Q: The target is a PqqD family protein from Priestia, with this sequence: MKQFIRNQDMEAVQLDSEWVILNTEAYTVTKINELGGCCWSLLENPCTIPSLIKSLQTDYHIEDELSFEDMESFLSELIKYGLIDYAN

The starting design is an 84-residue minibinder: SPFFIETKPLPVEEVLKDVLEGFKIKLSLVLGGKVKDVVFENGEYKVEFESEPPQYFAKDDLEKFFEVFKRALKKARKKKAAAQ

Predicted structure:
Amino acid sequence: MKQFIRNQDMEAVQLDSEWVILNTEAYTVTKINELGGCCWSLLENPCTIPSLIKSLQTDYHIEDELSFEDMESFLSELIKYGLIDYAN
Amino acid sequence: SPFFIETKPLPVEEVLKDVLEGFKIKLSLVLGGKVKDVVFENGEYKVEFESEPPQYFAKDDLEKFFEVFKRALKKARKKKAAAQ
Repeated sequence: MKQFIRNQDMEAVQLDSEWVILNTEAYTVTKINELGGCCWSLLENPCTIPSLIKSLQTDYHIEDELSFEDMESFLSELIKYGLIDYAN
Repeated sequence: SPFFIETKPLPVEEVLKDVLEGFKIKLSLVLGGKVKDVVFENGEYKVEFESEPPQYFAKDDLEKFFEVFKRALKKARKKKAAAQ
């Protein structure tokens, strides 16, 4: 089962409820919403998609239905911009 | 999808040239509109745009944003200098 982890060379800050992540190697700035920011915080450690969904529901009390496909698409975008990578 | 993600290029040279205002270019990059003015009043920042409604930020929130941005720009500047 694939694990994901955030890359170390990113500068990130929360502005209101959203997060701004600066990739100084790719020269990009990325804005994500509060839900994505919770994932970013959890990805300090290696996570699988099921573990991320579970943690969002239990630790962050997210009541929305979170599909595996929506999470997979979001993580793929983060990989595309070099913000996270596979941990294994 | 309940996730929102938007990525834009970081215009390192333009942001490094932002000497006197310190934050208009940085905010325009992140907030989705061209910043016209930033006014501090009643303990918060009002960010006025050329074509969008204003947005408001607590003093500490916006200042933390600028400190993180400043740290990232120092990294980017070091990489640019090493490439020359």

How does it sit on the target?

A: Every structure and binding effect here is a prediction, not an experimental finding. The binder's first strand and flanking loops pair with the target backbone between Tyr27 and Asn33, while binder Phe3 and Ile5 rest against the target's helices. The binder's second and third helices cover target strand residues including Val13, Val20, Leu22 and Val29.

Q: Binder Phe57 lies against target Leu15 and Asp16. Is F57H good or bad for binding?

A: Neither, by prediction, so the start remains the reference, the best design so far. His57 keeps Leu15 but loses Asp16. A more polar ring seems an adequate substitute.

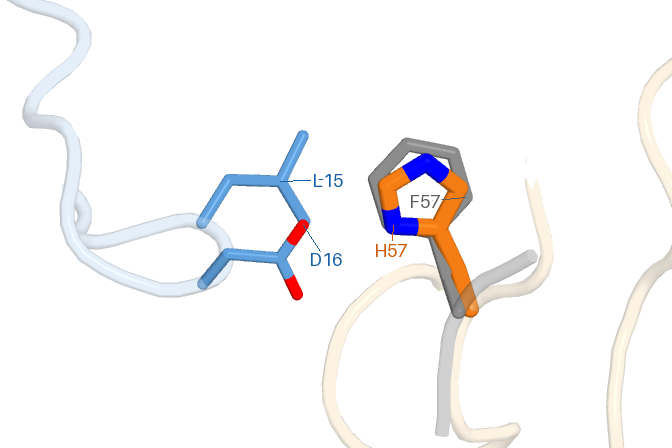
F57H near target Leu15 and Asp16, with the old side chain gray, the new one orange and target residues blue. Here and below, any dashes link polar atoms that lie close in one sampled model; a bond that most other predictions lack is treated as absent in the text.

Q: Asp61, in the binder's third helix, only grazes target Leu15. Does the D61S variant lose affinity?

A: No, it gains predicted affinity and becomes the reference. Ser61 lightly brushes target Gln14, Leu15 and Asp16. Those contacts explain little, though removing a negative charge near Asp16 may ease repulsion.

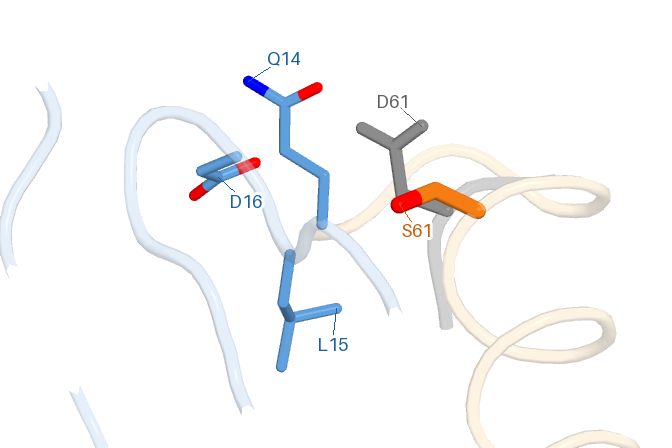
D61S with target Gln14, Leu15 and Asp16.

Q: Leu29, in the binder's second helix, rests on target Val29. I'm deciding whether to order L29K. Does it bind better or worse than the reference?

A: Worse; predicted binding drops. The variant has no reliable bound arrangement, so its contacts are unknown. A charged side chain probably makes a poor partner for the nonpolar valine.

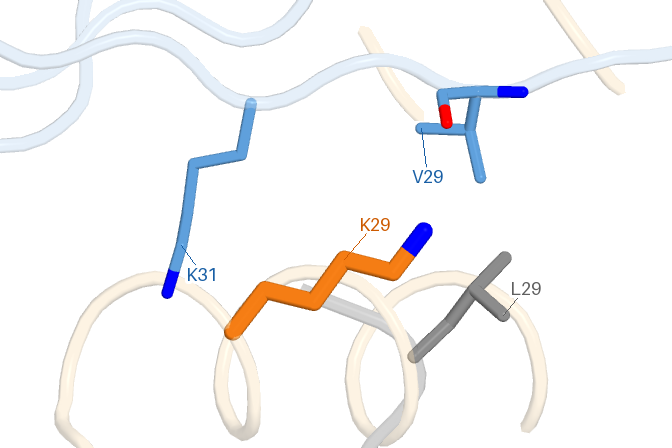
L29K laid onto the earlier design's pose, with target Val29 and Lys31.

Q: Back at binder Phe57, on the fourth strand beside target Leu15 and Asp16, is F57D good or bad?

A: Bad, in the prediction, and the binder cannot be placed with confidence. Aspartate plausibly offers Leu15 too little nonpolar surface while bringing a like charge toward Asp16.

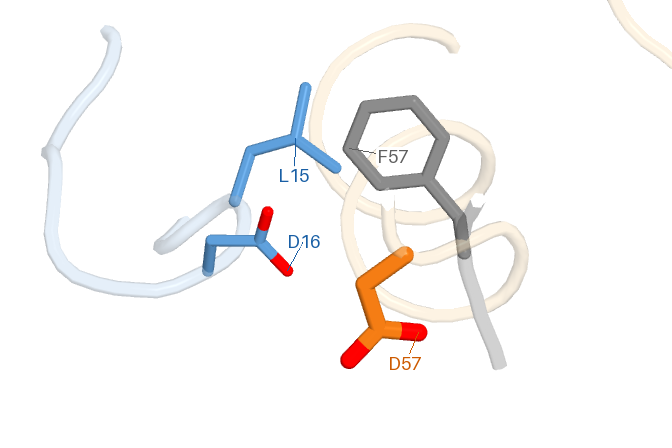
F57D with target Leu15 and Asp16.

Q: Binder loop residue Phe4 touches target Lys31 and Asn33, and its backbone hydrogen-bonds to Asn33. Does F4Y lose affinity?

A: No, computed affinity is preserved, and the reference stays. Tyr4 touches both residues and keeps the backbone pairing, though another hydrogen bond to Asn33 goes. The added hydroxyl appears to contribute little.

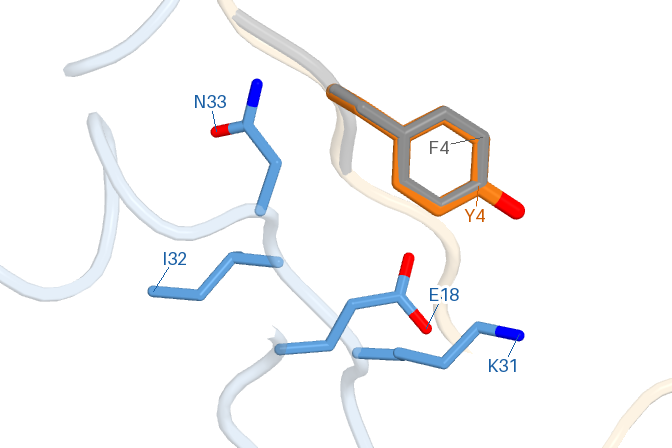
F4Y with target Glu18, Lys31, Ile32 and Asn33.

Q: Ala76, in the binder's third helix, meets target Thr24 and Tyr27. If I order A76I, should I expect better or worse binding?

A: Far better; predicted binding improves greatly, and this becomes the reference. Ile76 has the same partners, and its larger, branched side chain probably fills the space beside the tyrosine ring more fully. Binder Val12 also reaches target Tyr27 and binder Val68 reaches target Ala12, while binder Leu10 leaves target Leu22.

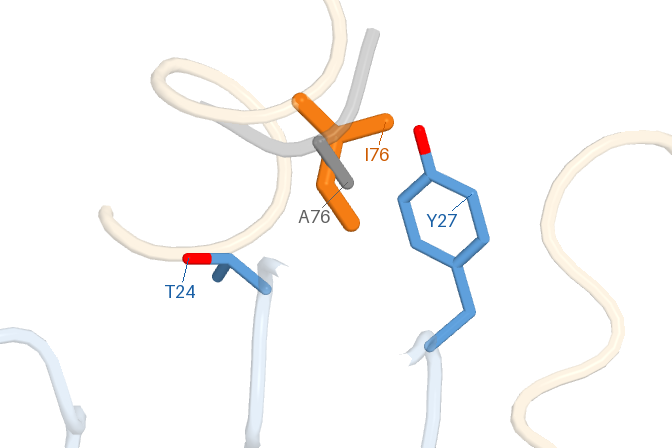
A76I with target Thr24 and Tyr27.

Q: Ile5, on the binder's first strand, nestles among target Thr30, Ile32, Phe74, Glu77 and Leu78. Good or bad for binding: I5Y?

A: Neither good nor bad, as modelled, so it is not kept. Tyr5 holds Ile32, Phe74 and Glu77 but gives up Thr30 and Leu78. Its ring may bury enough surface to compensate.

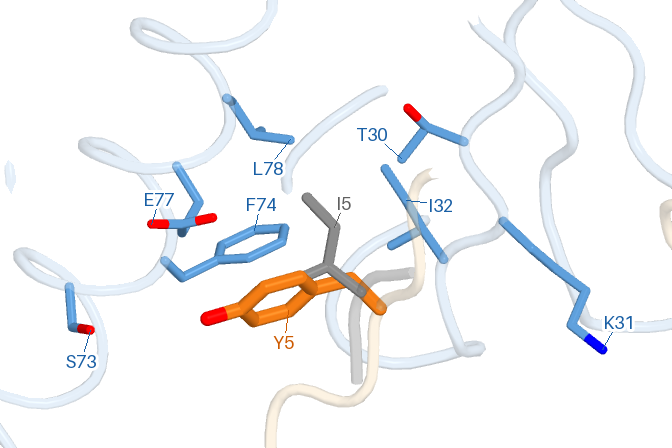
I5Y with target residues including Thr30, Ile32, Phe74, Glu77 and Leu78.

Q: In the binder's helices, Val30 touches target Val20 and hydrogen-bonds through its backbone to target Lys31, while Phe65 covers target Val13, Leu15 and Val20. Does V30I+F65Y lose affinity?

A: Yes, a great deal of predicted affinity is lost. Ile30 keeps the valine's contacts, whereas Tyr65 loses Leu15. Extra bulk or a hydroxyl may fit this nonpolar patch poorly, but neither swap can be blamed individually.

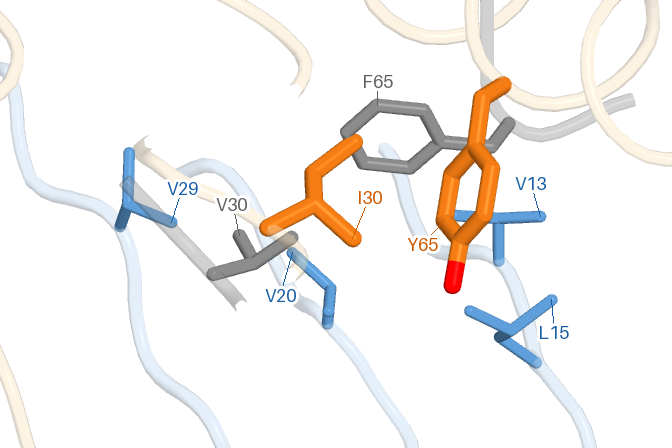
V30I+F65Y with target Val13, Leu15, Val20 and Val29.

Q: Pro9, on the binder's first strand, skims target Tyr27, Thr28 and Val29. I'm considering ordering P9N. Is it better or worse?

A: Neither; expected binding is about the same, and the reference stands. Asn9 only skims Tyr27 and Thr28, suggesting that this side chain has little part in the interface.

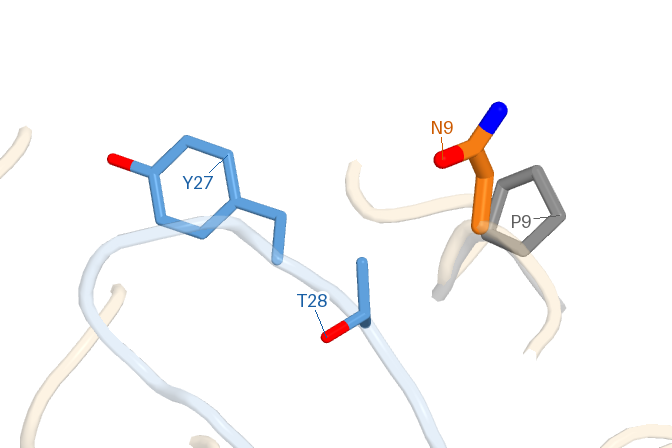
P9N with target Tyr27 and Thr28.

Q: Binder Phe4 still lies against target Lys31 and Asn33. Is F4E good or bad?

A: Neither, by prediction, and it is not carried forward. Glu4 loses Lys31 and sits near the like charge of target Glu18, yet retains its contact and backbone hydrogen bonds with Asn33. The backbone seems to matter most here.

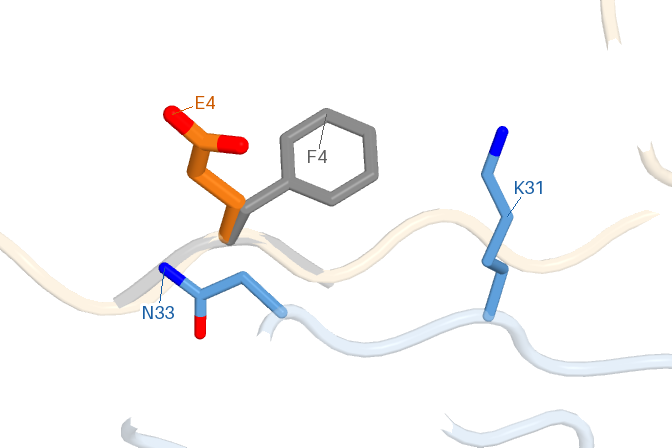
F4E with target Lys31 and Asn33.

Q: Lys80, late in the binder's third helix, has only glancing contact with target Tyr27. Does K80L lose affinity?

A: No, it gains computed affinity and becomes the reference. Leu80 still hardly reaches Tyr27, and binder Lys75 and Lys79 lose salt bridges to target Asp9, with Lys75 bonding to its backbone instead. The contacts do not explain the gain; leucine may favor the helix.

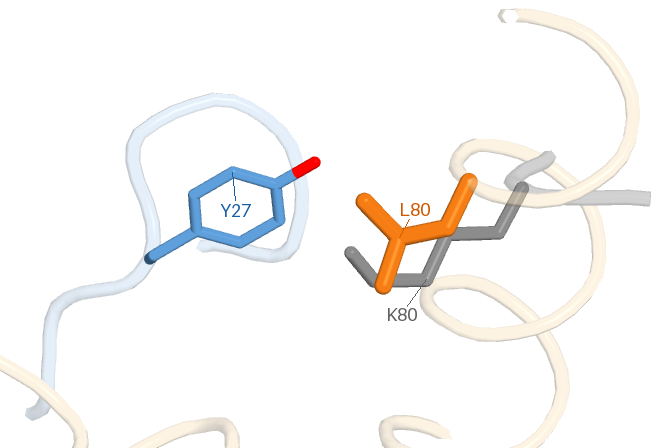
K80L with target Tyr27.

Q: Binder Leu29 sits on target Val29. Before I order L29W, does it bind better or worse than the reference?

A: Far worse; modelled binding drops sharply. Trp29 finds no stable contact with the target, and binder Leu10 loses target Thr28. The large ring probably cannot fit where leucine does. Together with L29K, this suggests that both size and nonpolar character matter.

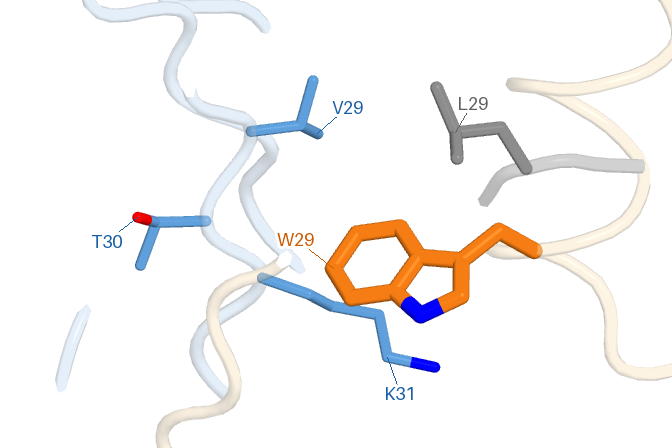
L29W with target Val29, Thr30 and Lys31.

Q: Binder Ile5 has target Ile32, Phe74 and Leu78 among its neighbors. Good or bad: I5E?

A: Very bad, in the prediction. Glu5 keeps only Ile32 and lies near the like charge of target Glu18. The segment also slips, so binder Phe3 replaces Phe4 in pairing with target Asn33. The likely cause is that this oily site accepts isoleucine or a tyrosine ring but resists a charge.

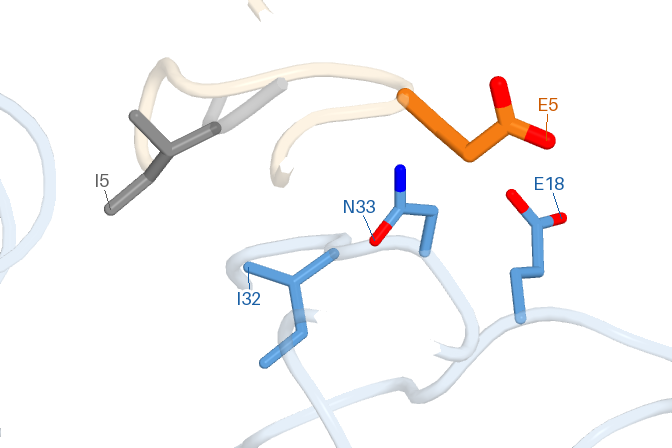
I5E with the old binder laid onto the new pose, beside target Glu18, Ile32 and Asn33.

Q: Leu62, in the binder's third helix, just brushes target Leu15. Does L62F lose affinity?

A: Yes, the predicted loss is large. Phe62 also just brushes Leu15, so its contacts give no explanation. The ring might disturb the binder's own packing.

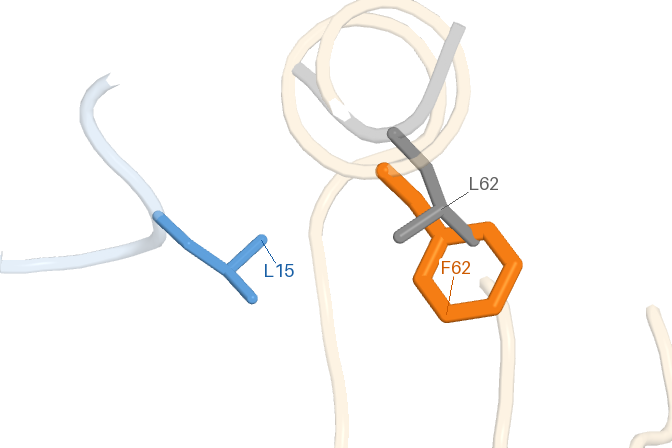
L62F with target Leu15.

Q: Binder strand residue Thr7 touches target Thr28 and Tyr81 and hydrogen-bonds to Thr30. Binder helix residue Val68 covers target Glu11, Ala12 and Val13. Is T7V+V68A good or bad?

A: Neither, as computed, so the reference holds. Val7 trades the hydrogen bond for nonpolar contact with Thr30 and keeps its other partners, while Ala68 retains only Val13. Both swaps may be mild, or their effects may cancel.

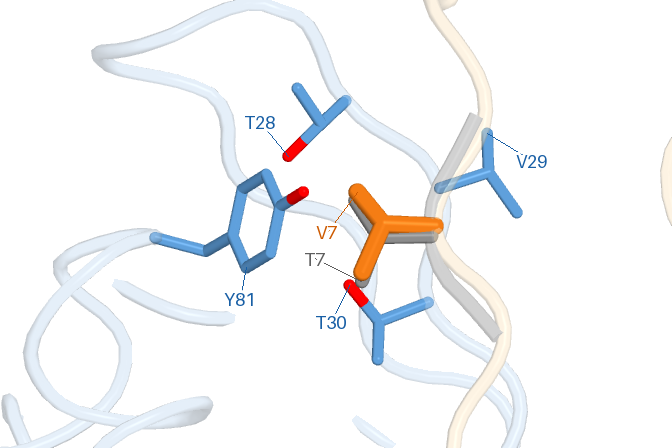
T7V with target Thr28, Val29, Thr30 and Tyr81.

Q: Binder Phe4 pairs with target Asn33, while Lys26, in the binder's second helix, makes no lasting target contact. Does F4Y+K26L lose affinity?

A: No, it gains predicted affinity, and both swaps enter the reference. Tyr4 keeps Asn33 and touches target Lys31. Leu26 settles onto target Leu22 and Val29, although binder Phe69 leaves Leu22. Since F4Y alone is neutral in an earlier reference, the new nonpolar contact from Leu26 is the likelier cause, but no variant isolates K26L.

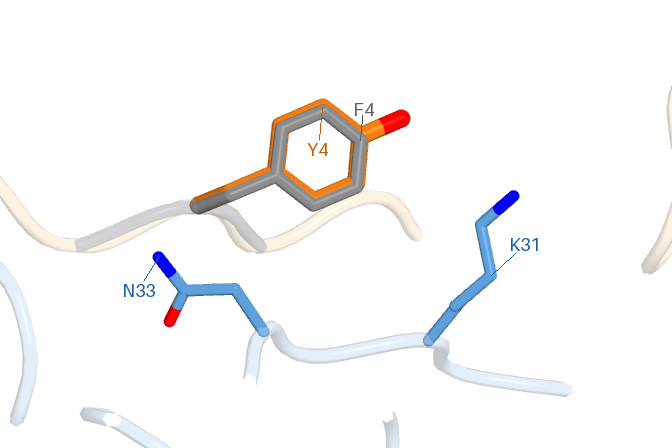
F4Y with target Lys31 and Asn33.

Q: Binder Phe57 still meets target Leu15 and Asp16. I'm weighing an order for F57R. Better or worse?

A: Worse; expected binding drops. Arg57 holds no consistent target contact, even with the oppositely charged Asp16. Given the histidine and aspartate variants, a ring against Leu15 seems more useful than either charge.

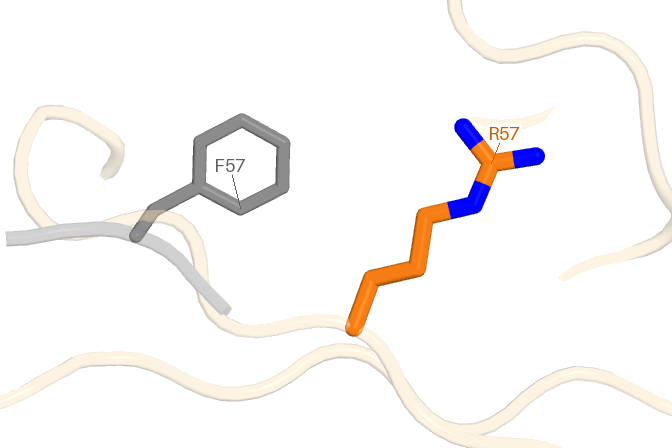
F57R with the old binder laid onto the new pose and no target residue close enough to draw.

Q: Binder Val68 now touches target Glu11 and Val13. Would V68K bind better or worse if I ordered it?

A: Neither; predicted binding is about the same, and valine stays. Lys68 forms a salt bridge with Glu11 and lies along target Ala12 and Val13. The bridge may add little because binder Arg71 and Lys75 already pair with that glutamate.

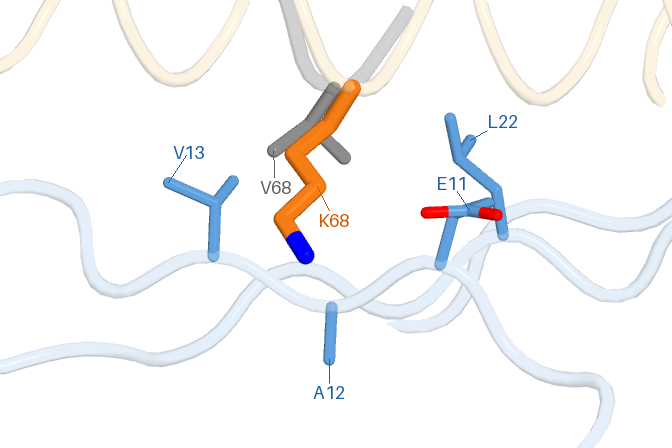
V68K with target Glu11, Ala12, Val13 and Leu22.

Q: Which design is best overall?

A: It is F4Y+K26L+D61S+A76I+K80L, predicted to bind far better than the start, with a confidently modelled interface. Its sequence is: SPFYIETKPLPVEEVLKDVLEGFKILLSLVLGGKVKDVVFENGEYKVEFESEPPQYFAKDSLEKFFEVFKRALKKIRKKLAAAQ

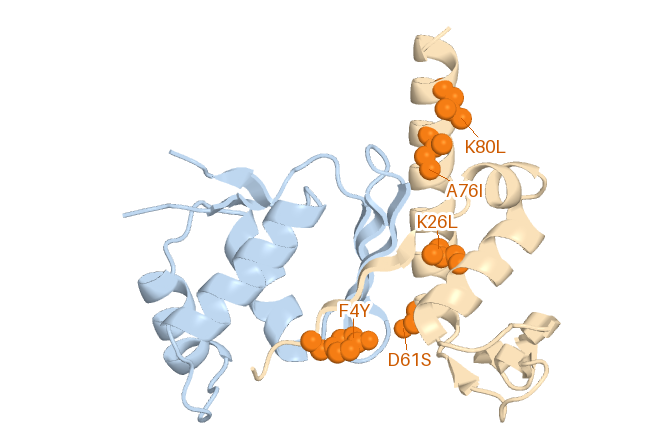
The whole final complex, with the target pale blue, the binder pale orange and side chains that differ from the start as orange spheres.

Q: What does this target want from a binder?

A: The predictions favor a strand paired with the target backbone from Tyr27 to Asn33, anchored by nonpolar binder residues Phe3 and Ile5 around target Phe74. They also favor closely fitted nonpolar side chains on the helices: binder Leu26 and Leu29 over target Val29, binder Val30 and Phe65 over target Val20, and especially binder Ile76 against target Thr24 and Tyr27.

Elsewhere on the binder, they favor a ring at 57, serine over aspartate at 61 and leucine over lysine at 80. Binder Arg71, Lys75 and Lys79 supply positive charge for target Glu11 and Glu25, while binder positions 4, 9 and 68 tolerate the swaps tried.

The predictions argue against charge at binder positions 5, 29 and 57, against bulky rings at 29 and 62, and against enlarging 30 and 65 together.